The target was an HNH nuclease domain-containing protein from Cloacibacterium, possibly a single domain of it, with the sequence: MMKEFRYHPEIEGLKINEDGSEIFLNDQRVEIVERPDKFKHIYYKNKIVSISRLILECWVGMPPEPKLIAKHKDLDQSNFHYTNLEWGTRGGNPQFPTKLTKEQELEIIEKYKSGVSLNKLHQEYSIAVTTVKKVIKRYENR

The starting design was a helical minibinder of 80 residues: SEPLFARIRQVILKIMQQGDYAALDEFIDFLNEATPDEIDRLIDFLEENDFAAVLGDEEDAEGMLEWLRGVVRYKRRAMQ

The two are predicted to dock like this:
């Protein structure tokens, strides 16, 4: 029944539960601000502080290197449980391959022309739907 | 117009149109490090420009603009 909270190693009196749904500072509840695209933050001492970073800092540890960001392990950007978060670099997301071969691009175009959906192509080639759209757009803008 | 605010416009467009989280981190770092003068100029810039027209029919444009104005005004109040 009880929710577990862990204290921030550097922000005295700040604690957060395992999915960041509740935050307390010196036993006072802190309001969580949510953007339409599910990004969440709090206000703290004249700063905007990301919820995903606070969860990692409290439940996993401070970033081992500077300039790391909090990344979601799955594609569900609304899943803030600390087991779904990790420190990582900007870009370099292994869920979205950075490069298609020329042959793969041609295969995507031919399959698209034959009626294969963007979602199936996204899944088949393990690339973002936006990457599939870019491949098709380049072909159509010839 | 000023180079800083031309850059801020492009960052906002990238965040809203493409979901570019690196651009979001950069904007938040700017807000957290900005001087009171820079924040006041940003507020004036946001009030003088129609970002809804620039963003067009982006699904969350109005909500994102509301968020943007909120964080900027918070920064101003916390500095004054």
């Amino acid at each position: 029944m009880m929710k577990e909270f862990r204290y921030h190693p550097e922000i005295e009196g700040l604690k957060i539960n395992e999915d960041g749904s509740e935050i307390f500072l010196n036993d006072q509840r802190v309001e969580i601000v949510e953007r339409p695209d599910k990004f969440k933050h709090i206000y703290y001492k004249n700063k905007i502080v990301s919820i995903s970073r606070l969860i990692l800092e409290c439940w996993v540890g401070m970033p081992p290197e500077p300039k790391l960001i909090a990344k979601h392990k799955d594609l569900d950007q609304s899943n803030f449980h600390y087991t779904n978060l990790e420190w990582g670099t900007r870009g370099g997301n292994p869920q979205f391959p950075t490069k298609l071969t020329k042959e793969q691009e041609l295969e995507i175009i031919e399959k698209y022309k034959s009626g294969v959906s963007l979602n199936k192509l996204h899944q088949e080639y393990s690339i973002a739907v936006t990457t599939v759209k870019k491949v098709i757009k380049r072909y159509e803008n010839r | 117009s000023e180079p800083l605010f031309a850059r801020i416009r492009q960052v906002i467009l990238k965040i809203m149109q493409q979901g570019d989280y690196a651009a979001l981190d950069e904007f938040i770092d700017f807000l957290n490090e900005a001087t009171p003068d820079e924040i006041d100029r940003l507020i004036d810039f946001l009030e003088e420009n129609d970002f809804a027209a620039v963003l067009g029919d982006e699904e969350d444009a109005e909500g994102m603009l509301e968020w943007l104005r909120g964080v900027v005004r918070y920064k101003r109040r916390a500095m004054q």

The site lay across target strands carrying R35, H41, Y43 and I48, with P36 and N46 in adjoining loops. The binder met it with helix 2 (L24, I28, L31 and N32) and helix 5 (M64, W67, V71, Y74, K75 and A78). All structures and binding outcomes described here were computed, not measured. Each design was made from, and compared with, the best one up to that point, called the parent.

The first design combined L24I, E26D and L31N in helix 2, where L24 had packed on target R35, E26 had grazed target R90 and L31 had rested on target I48. Predicted affinity was essentially unchanged, and the parent was kept. In a shifted pose, I24 lay on target F39 and D26 formed a salt bridge with R90, while N31 nearly lost I48. Gains and losses may have cancelled.

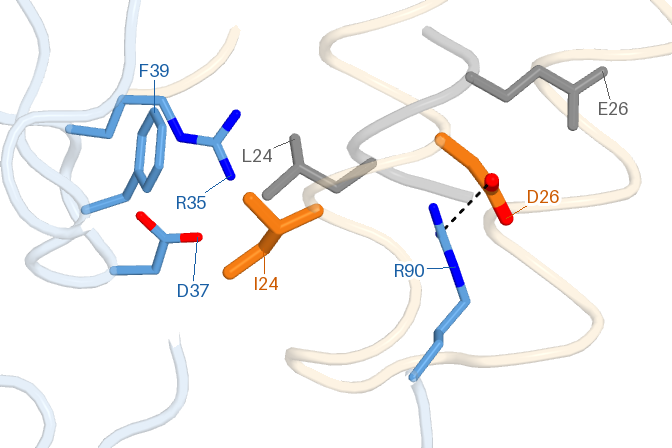
L24I and E26D near target R35, F39 and R90, with old side chains in gray, new ones in orange and target residues in blue. Throughout, dashed lines are the polar contacts of just the one model drawn; only those that persist from model to model count as bonds in the text.

L24I was next joined by I28T and D29P, replacing residues that lay against target R35 and I48 and at the edge of target R90, respectively. The design was inferior by the score. It could not be placed reliably on the target; proline may have disrupted helix 2, or threonine may have offered I48 too little nonpolar surface.

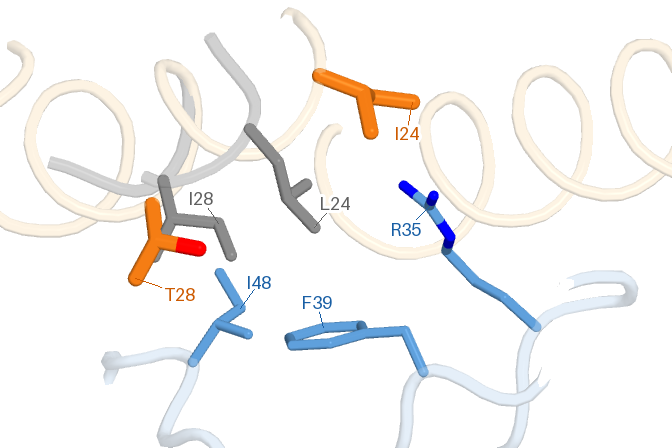
I28T and L24I beside target R35, F39 and I48.

The substitutions I28R, V71R and A78I altered both helices. I28 and V71 had shared target I48, V71 also reaching target Y43, and A78 had touched target N46. Predicted affinity decreased sharply, and the binding mode was uncertain. Two arginines probably suited this nonpolar patch poorly, although the three effects could not be separated.

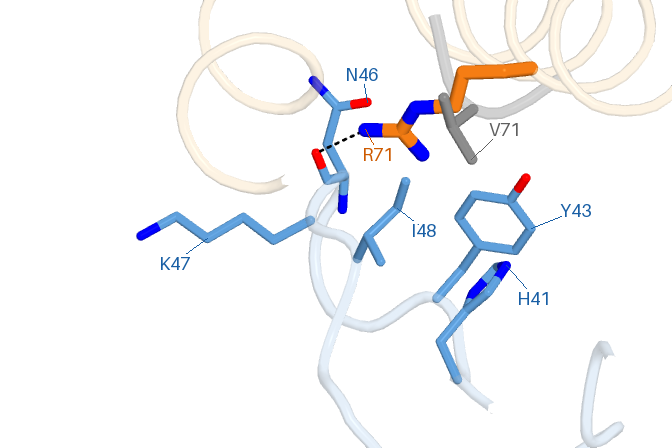
V71R among target Y43, N46 and I48.

D29I replaced the helix 2 aspartate that only brushed target R90. Predicted affinity decreased, with no dependable pose. So faint a contact hardly explained the loss, though an acid near that arginine may have helped electrostatically.

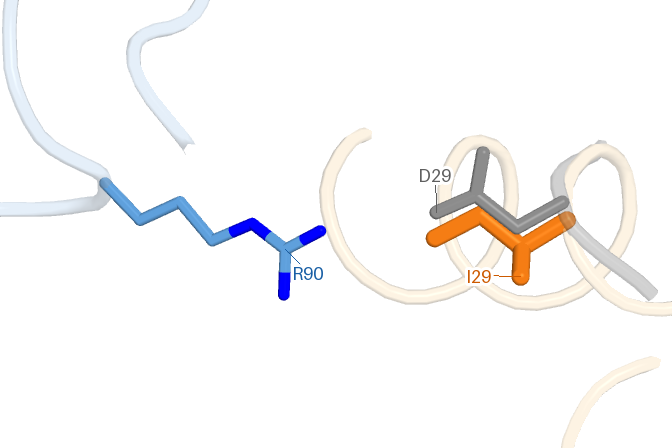
D29I beside target R90.

W67Y changed the helix 5 tryptophan, which packed on target R35 and H41 and hydrogen-bonded to the histidine. By the score, the design was inferior. No clear complex emerged, suggesting that the smaller ring did not hold the site as well in this parent.

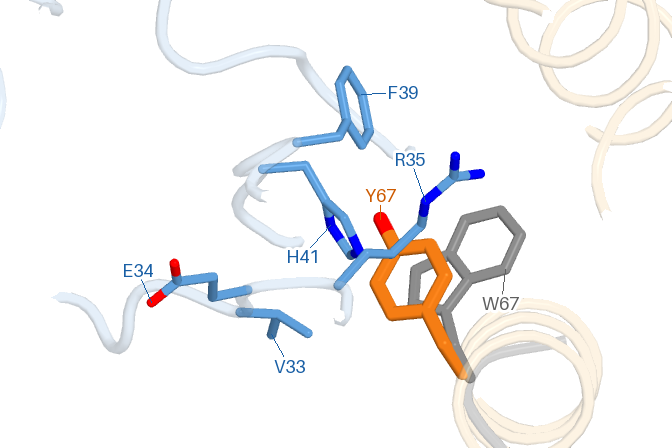
W67Y near target V33, R35 and H41.

Further along helix 5, K75H replaced a lysine that touched target I48 and hydrogen-bonded to both the side chain and backbone of target N46. A decrease in predicted affinity followed, and the pose was unresolved. Histidine may have been too short and rigid to make the same bonds.

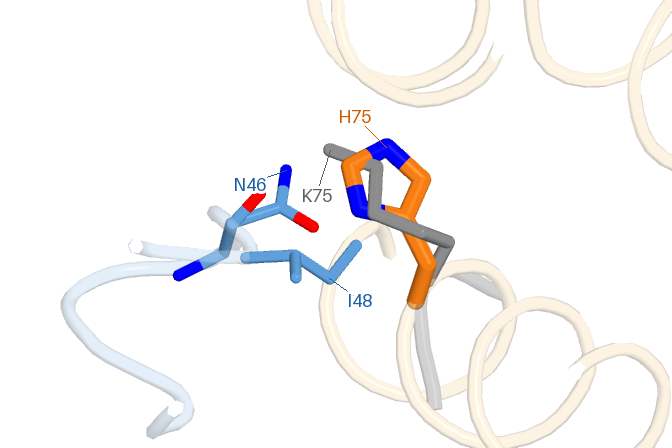
K75H beside target N46 and I48.

D25A removed a helix 2 carboxylate that made only marginal contact with target R90. Predicted affinity increased greatly, and this design became the parent. A25 remained marginal, but the pose moved: binder M16, Q17 and Y21 gained contacts with target H122, V129 and I69, respectively, while L24 left target R35. The local contacts did not explain the gain. Alanine may have stabilized the helix or eased crowding among the binder's acidic residues.

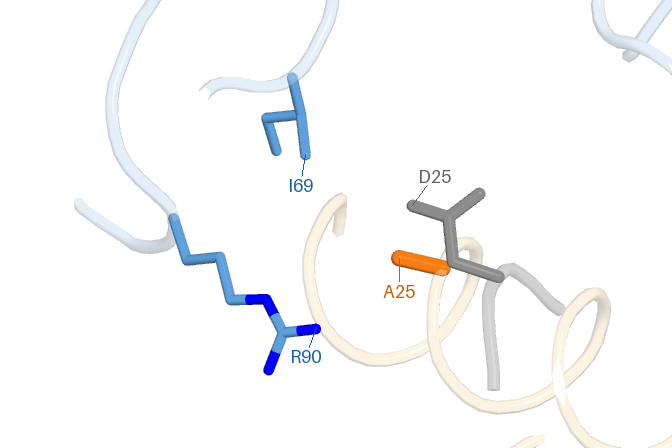
D25A near target I69 and R90.

I28Y enlarged a residue that now packed on target F39 and I48. The score did not distinguish it from the parent, which was retained. The tyrosine kept I48, reached target S50 and hydrogen-bonded to target R35, but binder Y21 lost its bond to the backbone of target H72. A larger side chain evidently fitted without net benefit.

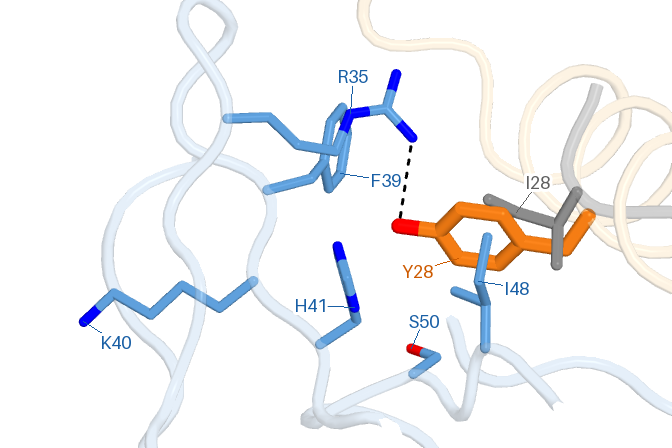
I28Y among target R35, F39, I48 and S50.

L24N put an amide in place of the leucine, by then lying on target F39. The design was superior by the score and was carried forward. N24 hydrogen-bonded to target R35, and binder D60 and M64 gained packing on target P36, although the new contacts seen with D25A were lost. An acceptor for the arginine's guanidinium group was the likely advantage.

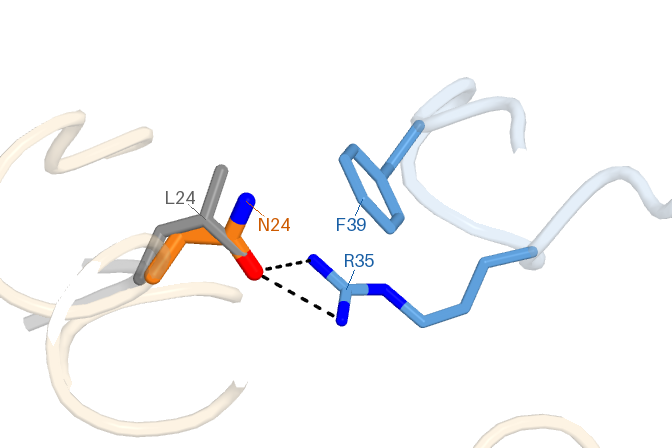
L24N beside target R35 and F39.

M64S shortened the helix 5 methionine that lay across target R35 and P36. Predicted affinity decreased. The pose shifted and serine scarcely reached P36, so the loss probably reflected missing nonpolar contact with the proline ring.

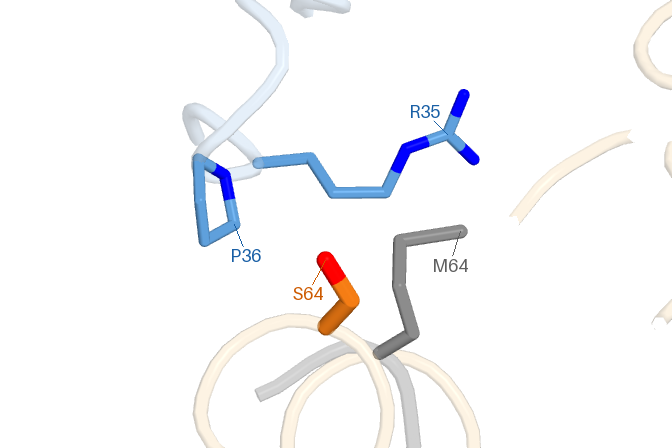
M64S beside target R35 and P36.

N24D gave a negative charge to the residue hydrogen-bonded to target R35. Predicted affinity held about level, and asparagine was kept. D24 formed a salt bridge with R35 and touched target F39, but in the altered pose binder Y21 lost its bond to the target H72 backbone. Either acceptor appeared adequate for the arginine.

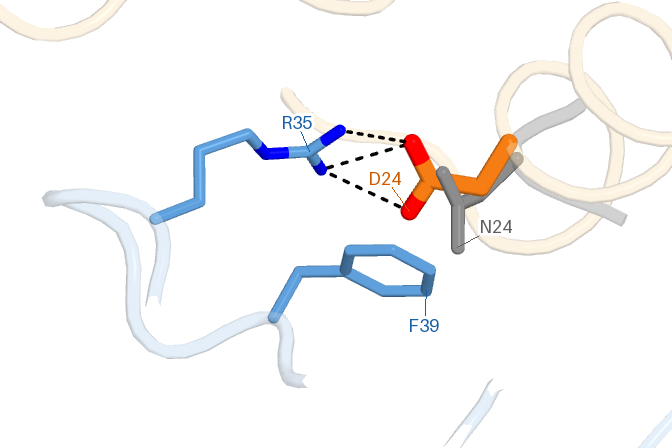
N24D beside target R35 and F39.

W67D exchanged the ring lying on target R35 and H41 for a short acid. The design was far inferior by the score and had no well-defined pose. Any attraction to the arginine apparently could not replace a broad aromatic surface.

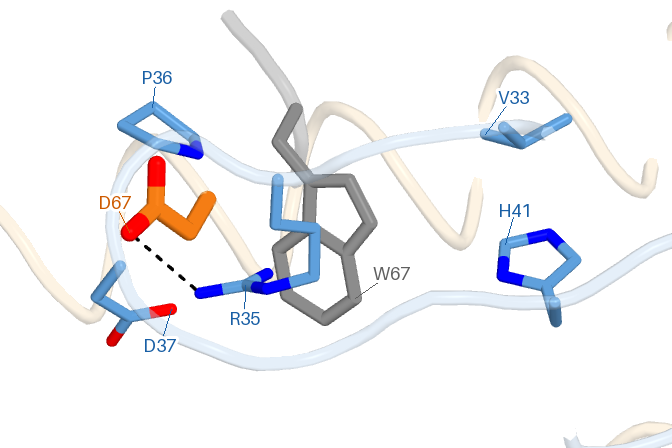
W67D near target V33, R35 and H41.

I28S put a small polar side chain where isoleucine had packed on target F39 and I48. There was a large decrease in predicted affinity. The binder shifted, and serine lost I48 and only skimmed F39, implying that the position needed enough bulk to cover this hydrophobic surface.

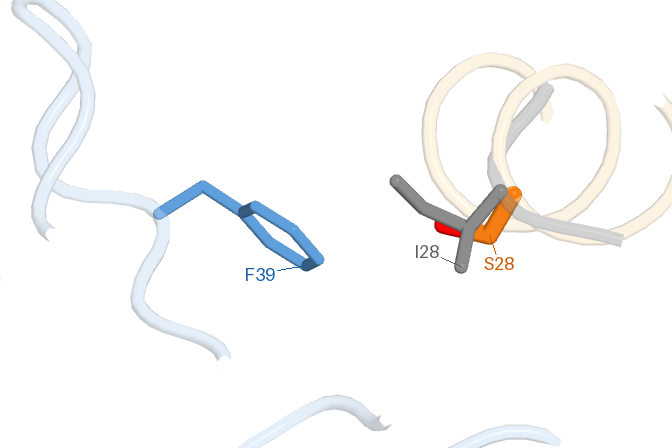
I28S beside target F39.

Q10E altered a helix 1 residue with no persistent target contact. The score was much the same, and the parent stayed. Glutamate also made no lasting contact, which probably explained the indifference.

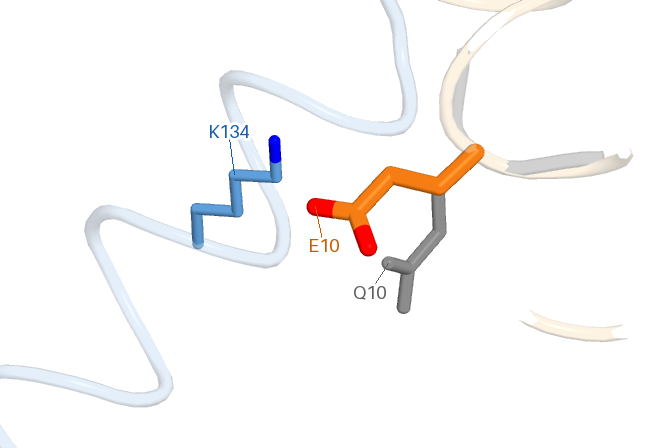
Q10E with target K134.

R9M, Y21E and W67Y were then made together. R9, in helix 1, had no stable target contact; Y21, in helix 2, packed on target K71 and H72 and hydrogen-bonded to H72 and target Q77; and W67 still engaged target R35 and H41. Predicted affinity increased, and all three passed into the new parent. M9 stayed clear of the target. E21 kept K71 and the bonds to the backbone and side chain of H72, while Y67 preserved the tryptophan's contacts and added target V33. The backbone of binder G19 now bonded to Q77. An acid beside a lysine was a plausible benefit, but no substitution was isolated. Since W67Y alone had scored lower earlier, its effect either depended on context or was outweighed here.

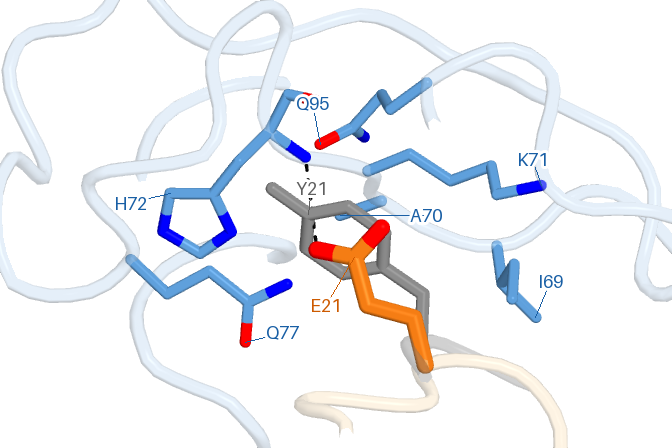
Y21E near target K71, H72 and Q77.

M64Q replaced the methionine resting on target P36 with a polar residue of similar length. This design was inferior by the score. Glutamine touched target R35 and P36 and hydrogen-bonded to target D37, yet the pose moved and binder G19 lost target Q77. As with serine, a polar group seemed a poor replacement for methionine, even when it made more contacts.

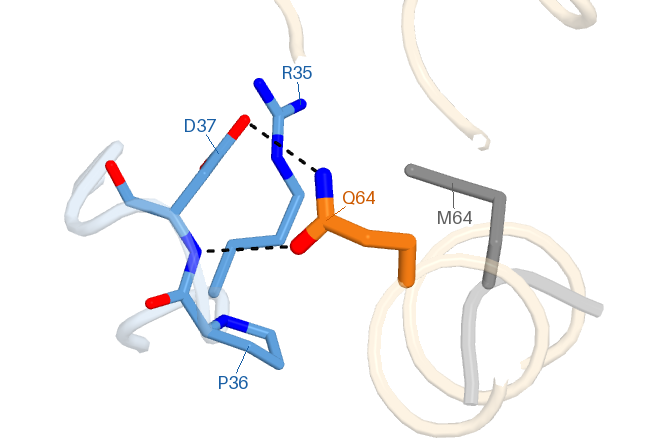
M64Q beside target R35, P36 and D37.

Another design combined E21D, N24D and Y67W. E21 had engaged target K71 and H72, N24 target R35 and F39, and Y67 target V33, R35 and H41. Predicted affinity decreased. D21 kept the same partners, D24 formed a salt bridge with R35, and W67 traded V33 for F39. The pose changed, however, and binder I15, G19 and F27 lost contacts. N24D had been neutral earlier, so the other two were the likelier causes.

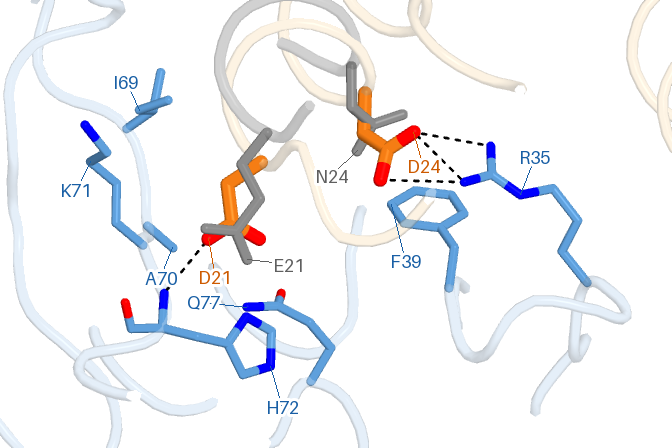
E21D and N24D near target R35, F39, K71 and H72.

E21V, G63I and Y74T changed the glutamate bonded to target H72, a helix 5 glycine at the fringe of target P36, and a helix 5 tyrosine that packed on target Y43 and bonded to target N46. The score placed this design far below the parent. V21 lay on target I69 and Q95 with no bonds to H72, I63 met P36, and T74 kept only Y43. Lost hydrogen bonds at both ends of the interface probably contributed.

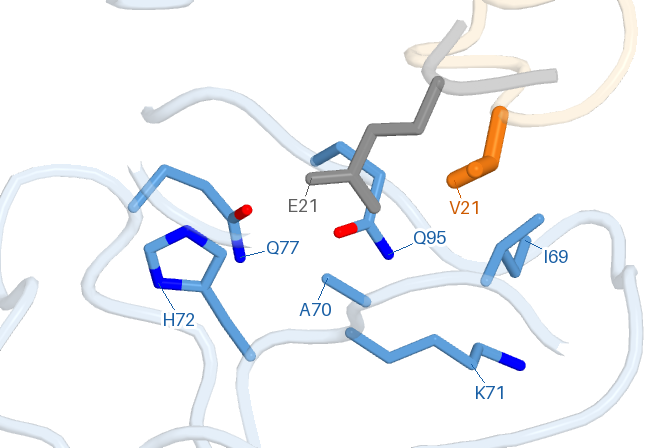
E21V near target I69, H72 and Q95.

E21L, I28W and D29V all fell in helix 2, where E21 bonded to target H72, I28 packed on target I48 and D29 now formed a salt bridge with target R90. Predicted affinity decreased steeply. L21 touched target K71 and Q95 but not H72, W28 stayed on I48, and V29 lost R90. The two missing acids were plausible causes, though the tryptophan could not be excluded.

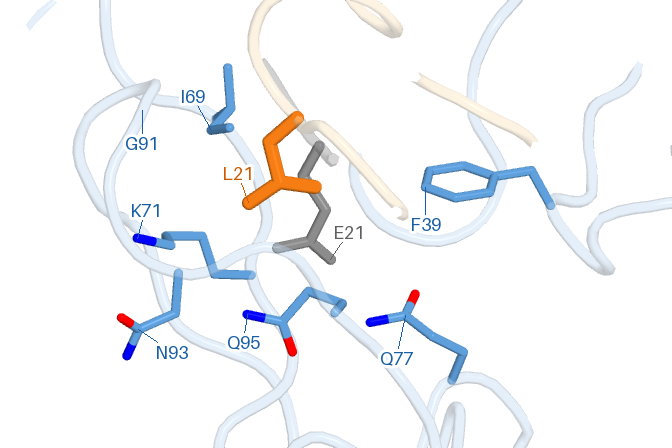
E21L near target I69, K71 and Q95.

The best design overall carried R9M, Y21E, L24N, D25A and W67Y. It was far superior to the start by the score, with a confidently modelled interface, and its sequence was: SEPLFARIMQVILKIMQQGDEAANAEFIDFLNEATPDEIDRLIDFLEENDFAAVLGDEEDAEGMLEYLRGVVRYKRRAMQ

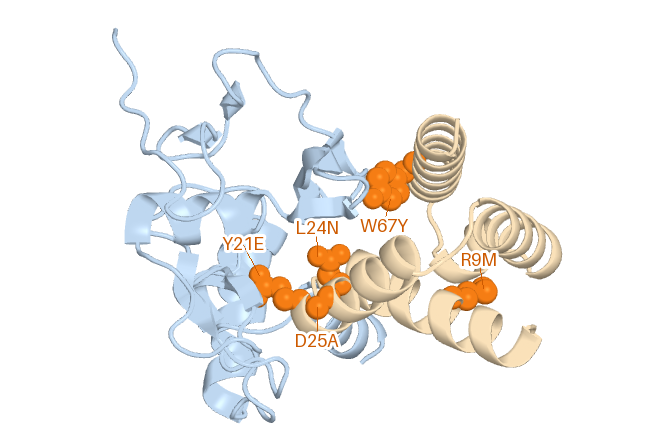
The final complex, with the target in pale blue, the binder in pale orange and side chains that differ from the start as orange spheres.

The predictions favored a nonpolar center bordered by specific polar contacts. Target I48 was covered by binder I28, L31 and V71, with N32 bonded to its backbone; position 28 needed bulk, tolerating tyrosine but not serine. Position 67 called for an aromatic ring able to lie on target R35 and bond to target H41, and methionine at 64 suited target P36. Around this center, the favored binder residues were asparagine at 24 for target R35, glutamate at 21 for target K71 and H72, aspartate at 29 for target R90, Y74 and K75 near target N46, and alanine at 25. The predictions argued against small or charged residues at 28 and 67, polar residues at 64, and hydrophobic replacements for the acids at 21 and 29, although the evidence for position 21 came only from combined substitutions.